# Substitutions in a minibinder against a lipocalin family protein

The target is a lipocalin family protein from Ilyobacter.

Target sequence: MKSFLKIFIIFLTFFIYSQSYSWRRQEKKYGISEFQSEKYLGKWYEIVRKDHGFEKGLSNVTAQYEQLGKNKVKVVNRGYDIKNEKIKTVVGKAKIKYKNVDNILKVSFFWPFYADYIIMDYDREEYKYALVRGRSDKYLWILSRTPVLDSEILEKLLEKAEKDGIKLDDLIYVKHDKSQ

Starting binder sequence: SLEERYGSMDFEQIERFVAFLDQRDPPSELAKRATEFFKETYKKYPNDLEILQKKLKAQVKYLKDNNLLEED

Predicted starting complex, target first:
Amino acid sequence: MKSFLKIFIIFLTFFIYSQSYSWRRQEKKYGISEFQSEKYLGKWYEIVRKDHGFEKGLSNVTAQYEQLGKNKVKVVNRGYDIKNEKIKTVVGKAKIKYKNVDNILKVSFFWPFYADYIIMDYDREEYKYALVRGRSDKYLWILSRTPVLDSEILEKLLEKAEKDGIKLDDLIYVKHDKSQ
Amino acid sequence: SLEERYGSMDFEQIERFVAFLDQRDPPSELAKRATEFFKETYKKYPNDLEILQKKLKAQVKYLKDNNLLEED
Repeated sequence: MKSFLKIFIIFLTFFIYSQSYSWRRQEKKYGISEFQSEKYLGKWYEIVRKDHGFEKGLSNVTAQYEQLGKNKVKVVNRGYDIKNEKIKTVVGKAKIKYKNVDNILKVSFFWPFYADYIIMDYDREEYKYALVRGRSDKYLWILSRTPVLDSEILEKLLEKAEKDGIKLDDLIYVKHDKSQ
Repeated sequence: SLEERYGSMDFEQIERFVAFLDQRDPPSELAKRATEFFKETYKKYPNDLEILQKKLKAQVKYLKDNNLLEED
């Protein structure tokens, strides 16, 4: 009995390591060598999100990214809590996760715990829009420098997410009807 | 201290933290198991602030004392 338990624990450990190694290999495939993180700084309007608990019930969602150091970005997320009729603000930090892969970041709102932030696509000319995912297929964002995004661009970004295997069945199109 | 900060969170902060944990890639298998343990505790005692605060403080202290937290 002890021998079988040891063998089971060893097998489970290898299985768990295999799953973690697989994600990191897959995540690195999102790398975009041309991405320039300094051009991504500033204000972003959230145009679309998948519904998730961290942003539940928020409208007028924006993100502000400001350089704090060589590999440290201040993140300020704001949203209007529709039910409670008040603005919610959260402050966090982001950093590049892998050397020389500037479009793959990790973000913390509860230091020292981090979540993945993967820029899957963006406006290569002027950095006017972006498609972002988390580690889980539950987390998807479309961001724009303006509160309205051209519908043709929006459709192309959603098509790219769907080709990546992200289901589009729970999208929230974020309302931007308050001055921010 | 870090563990005292987490041990004094209110229900809204804990709910947000649990939602945040779903987005993470924990840095080690031990950190992953600790994450899952707290999420199960939250499922079992969603309305017991004292239990949630106590468990979260203990978990954060354990991770800190064993150098299992991510570095900035």

All structures here are computed, and every verdict on binding comes from a prediction rather than a measurement.

## 1. Glutamine 23 to methionine

Binder Gln23, in helix 2, touches target Tyr139 and shares a backbone hydrogen bond with target Asp116. Methionine is predicted to stabilize the complex, and this variant becomes the parent for further substitutions.

Met23 loses that hydrogen bond but nestles among target Phe54, Tyr139 and Trp141. A flexible nonpolar chain probably suits this aromatic cluster better than an amide.

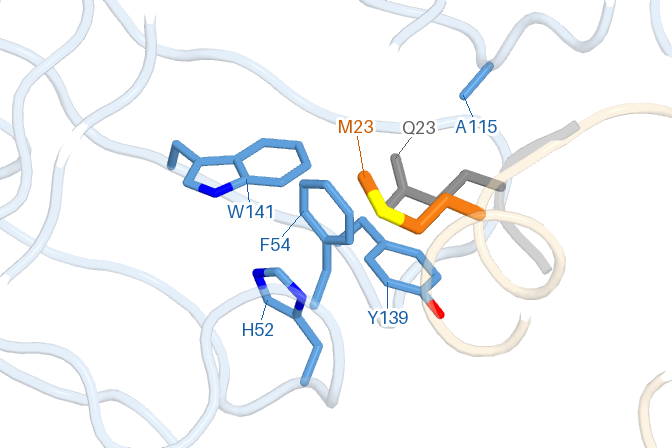
Glutamine 23 (gray, old) to methionine (orange, new), with target residues including Phe54, Tyr139 and Trp141 in blue. Throughout, dashed lines are the polar contacts of just the one model drawn; the text follows the consensus of the predictions, so the two can differ.

## 2. Aspartate 22 to tyrosine, aspartate 25 to glutamine, lysine 32 to tryptophan

Binder Asp22 in helix 2 hydrogen-bonds to target Tyr139, loop residue Asp25 forms a salt bridge with target Arg135, and Lys32 in helix 3 has no lasting target contact. The modelled complex holds together far less tightly than the parent's, so the parent stays.

No reliable pose emerges, and the damage cannot be assigned to any one substitution.

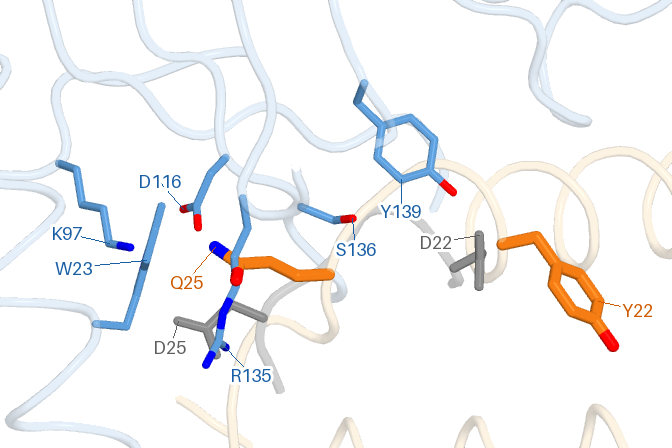
Aspartate 22 to tyrosine and aspartate 25 to glutamine, overlaid on the parent's pose near target Arg135 and Tyr139.

## 3. Aspartate 25 to serine

Binder Asp25 lies against target Arg135 and pairs with its charge. Serine, placed in the parent, leaves predicted binding about where it was and is not kept.

Ser25 hydrogen-bonds to target Asp116, Arg135 and the Tyr114 backbone, which may offset the missing salt bridge.

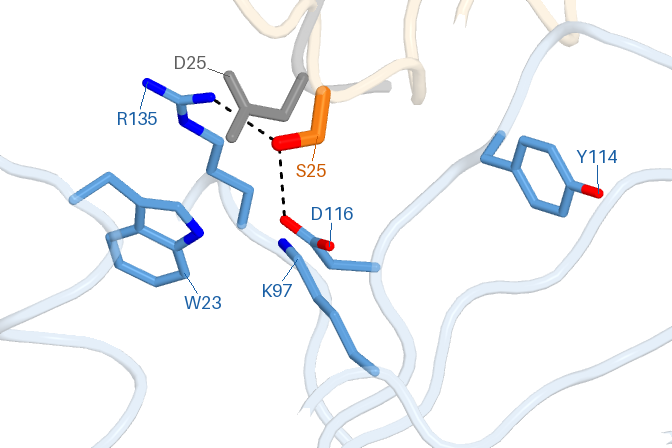
Aspartate 25 to serine, near target Tyr114, Asp116 and Arg135.

## 4. Arginine 24 to tyrosine

Binder Arg24, in the loop after helix 2, touches target Phe113, Tyr114 and Ala115 and hydrogen-bonds to the Tyr114 backbone. Tyrosine renders the binder far more potent in the prediction and is carried forward.

Tyr24 contacts only target Phe113, while its neighbor Asp25 gains a salt bridge to target Lys97 and a backbone hydrogen bond with target Tyr114. Aromatic packing and a better seated loop may both contribute.

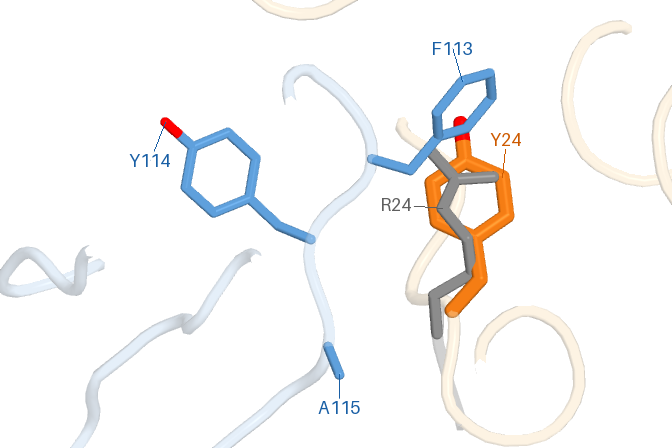
Arginine 24 to tyrosine, beside target Phe113, Tyr114 and Ala115.

## 5. Glutamate 4 to aspartate

Binder Glu4, in helix 1, makes no persistent target contact. Versus the parent, the variant is expected to bind about equally well, and Glu4 stays.

Asp4 also sits off the interface with the same charge, which likely explains the indifference.

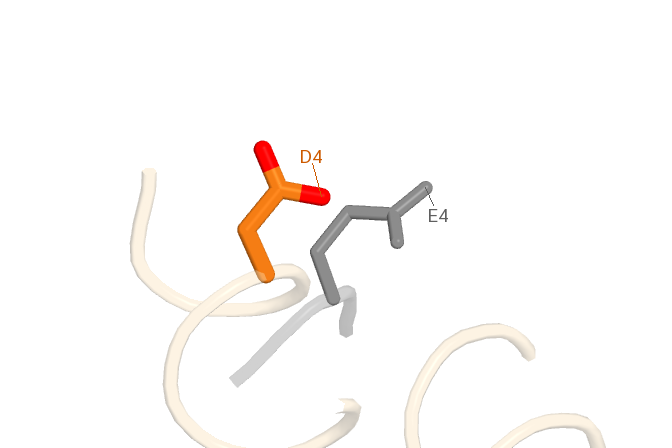
Glutamate 4 to aspartate, with no target residue close enough to draw.

## 6. Alanine 19 to aspartate

Binder Ala19, in helix 2, rests against target Gly53 and Phe54. The substitution leaves computed stability essentially unchanged and is not adopted.

Asp19 keeps both contacts, so there seems to be room for it. Binder Asp22 gains a salt bridge to target Lys138, without evident benefit.

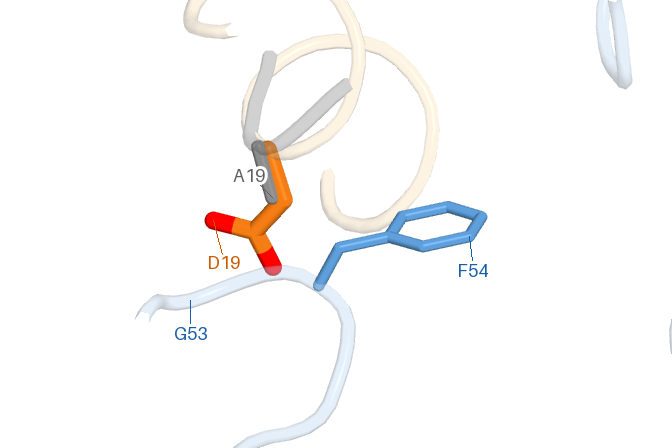
Alanine 19 to aspartate, against target Gly53 and Phe54.

## 7. Phenylalanine 20 to methionine

Binder Phe20, in helix 2, is surrounded by target Phe54, Phe109, Phe110, Phe113, Tyr114 and Ala115. The variant's complex is predicted to be much less tight than the parent's, so Phe20 remains.

Met20 reaches only target Phe54, Phe110 and Phe113. Hydrophobicity alone appears insufficient where a broad ring fills the space.

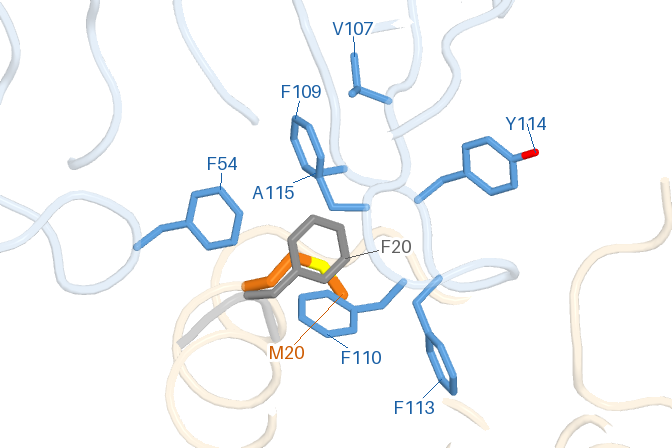
Phenylalanine 20 to methionine, among target Phe54, Phe109, Phe110 and Phe113.

## 8. Leucine 69 to phenylalanine

Binder Leu69, in the C-terminal loop, touches target Pro112 and Phe113. Phenylalanine shifts predicted binding favorably and joins the parent.

Phe69 keeps the same partners, perhaps covering them more fully with its ring. Among other adjustments, binder Leu21 now reaches target Phe113.

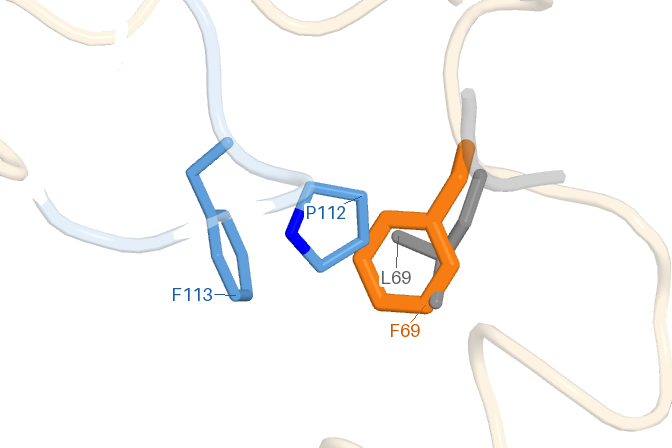
Leucine 69 to phenylalanine, beside target Pro112 and Phe113.

## 9. Phenylalanine 17 to tyrosine, tyrosine 24 to arginine, aspartate 25 to serine

Binder Phe17 in helix 2 touches target Phe110 and Phe113. Binder Tyr24 now meets target Phe113 and Tyr114, and Asp25's contacts include its salt bridge to target Arg135. Together the substitutions render the modelled binder far less potent, and all are dropped.

Tyr17 keeps its partners, Arg24 touches target Phe113 and Ala115, and Ser25 lacks the salt bridge. Variants 3 and 4 make the return of arginine a likelier cause than serine, though Tyr17 is never tested alone.

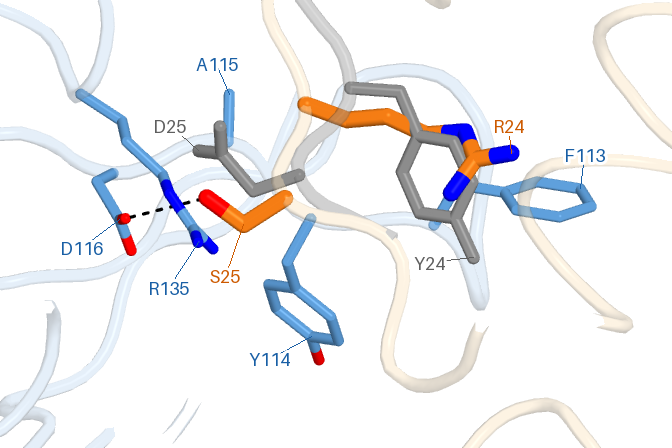
Tyrosine 24 to arginine and aspartate 25 to serine, near target Phe113, Asp116 and Arg135.

## 10. Arginine 16 to glutamine

Binder Arg16, in helix 2, leans on target Phe110. The variant is predicted to bind about as well as the parent, which is retained.

Gln16 touches target Lys88 and Phe110, suggesting that the positive charge is dispensable.

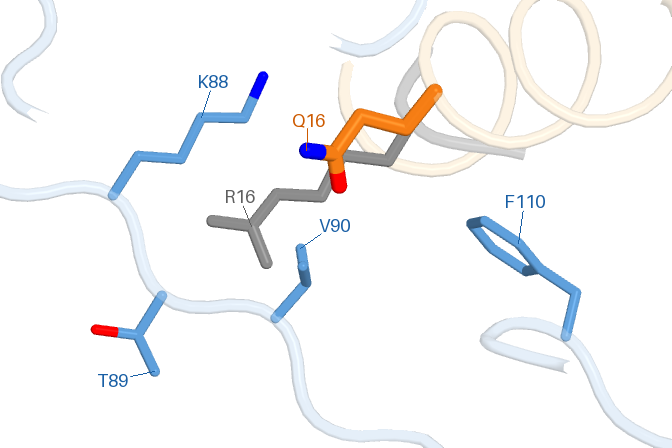
Arginine 16 to glutamine, near target Lys88 and Phe110.

## 11. Arginine 16 to leucine, glutamine 59 to tyrosine, glutamate 71 to lysine

Binder Arg16 contacts target Phe110, Gln59 in helix 4 has no consistent target partner, and Glu71 in the tail makes a backbone hydrogen bond to target Lys106. The combination stabilizes the computed complex and becomes the parent.

Leu16 lies against target Phe54 and Phe110, binder Tyr59 and Val60 reach target Phe113, and Lys71 only grazes target Lys106. Added nonpolar packing is a plausible reason, but no substitution can be credited individually.

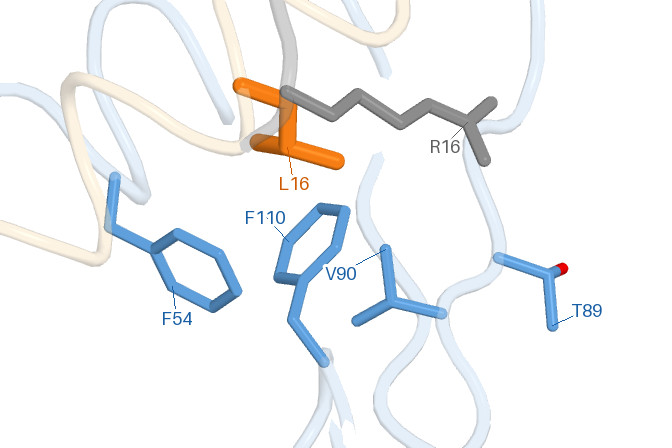
Arginine 16 to leucine, near target Phe54, Val90 and Phe110.

## 12. Aspartate 25 to lysine

Binder Asp25 pairs with target Arg135 and shares a backbone hydrogen bond with target Tyr114. Lysine shifts predicted binding sharply for the worse and is discarded.

Lys25 puts a positive charge beside target Arg135, the binder moves, and its Val60 leaves target Phe113. Since serine was tolerated earlier, repulsion is a likelier cause than the lost salt bridge alone.

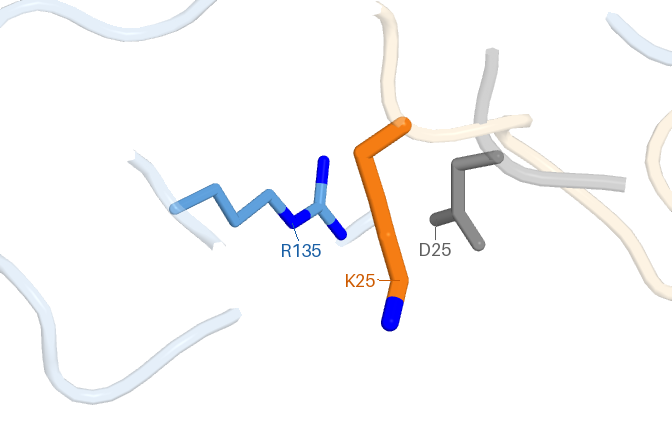
Aspartate 25 to lysine near target Arg135, with the parent overlaid on the new pose.

## 13. Leucine 16 to methionine

Binder Leu16 sits against target Phe54 and Phe110. Methionine is predicted to render the binder neither appreciably more nor less potent, so leucine stays.

Met16 has the same partners, and this site apparently accepts either nonpolar shape.

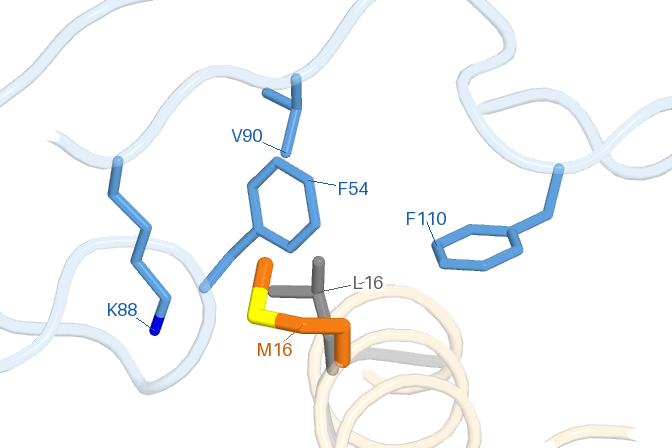
Leucine 16 to methionine, near target Phe54 and Phe110.

## 14. Methionine 23 to glutamate

Binder Met23 contacts target Phe54, Tyr139 and Trp141. Versus the parent, the variant binds worse in the model and is set aside.

Glu23 retains only target Tyr139. As in variant 1, the cluster seems to prefer a nonpolar partner, and burying a carboxylate is generally costly.

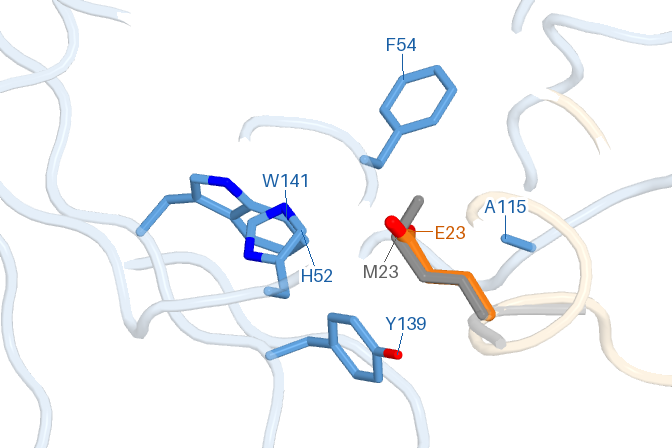
Methionine 23 to glutamate, beside target Phe54, Tyr139 and Trp141.

## 15. Methionine 9 to valine

Binder Met9, in the loop between helices 1 and 2, touches target Phe110. Valine greatly destabilizes the predicted complex and is not kept.

Val9 makes no lasting contact, the binder repositions, and its Tyr6 loses hold of target Phe110 and Phe113. Variant 4 improved despite losing the Met9 contact, so the likelier problem is that beta-branched valine disturbs the loop and displaces Tyr6.

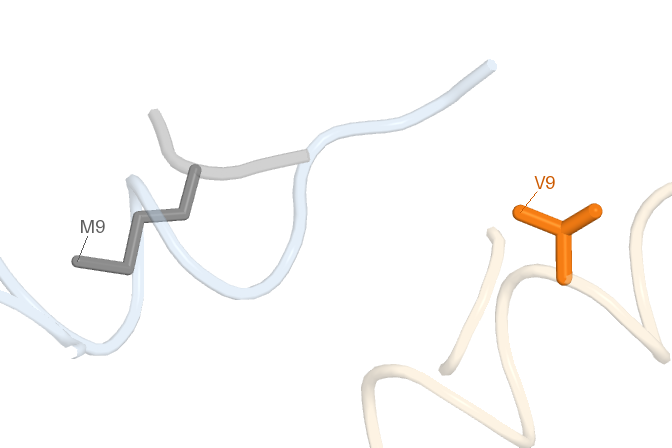
Methionine 9 to valine, with the parent overlaid on the new pose and no target residue close enough to draw.

## What this target wants from a binder

The best design is variant 11, predicted to bind far better than the start, with a confidently modelled interface. It carries Leu16, Met23, Tyr24, Tyr59, Phe69 and Lys71.

Final sequence: SLEERYGSMDFEQIELFVAFLDMYDPPSELAKRATEFFKETYKKYPNDLEILQKKLKAYVKYLKDNNLFEKD

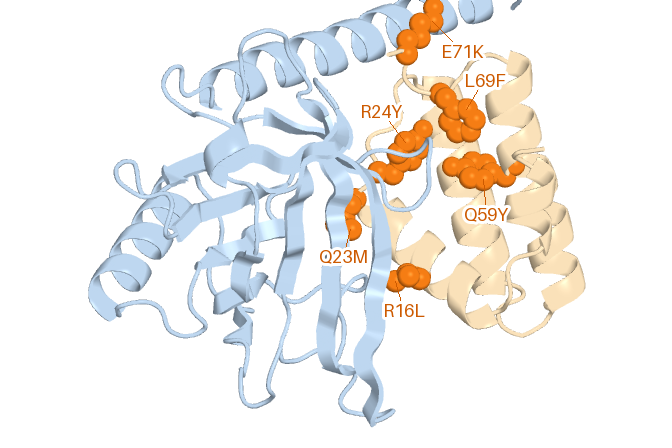
The final complex, with the target pale blue, the binder pale orange and side chains that differ from the start as orange spheres.

The predictions favor nonpolar coverage of the target's aromatic loop from Phe109 to Tyr114, along with nearby Phe54. On the binder, that means aromatic rings at 20, 24 and 69, plus methionine at 23 reaching target Phe54, Tyr139 and Trp141. Binder Tyr6, Phe17 and Tyr59 also line the loop, though their separate contributions are untested.

Binder position 25 accepts aspartate or serine, and positions 4, 16 and 19 tolerate the substitutions tried. The predictions argue against valine at 9, methionine at 20, glutamate or glutamine at 23, arginine at 24, and lysine at 25 beside target Arg135.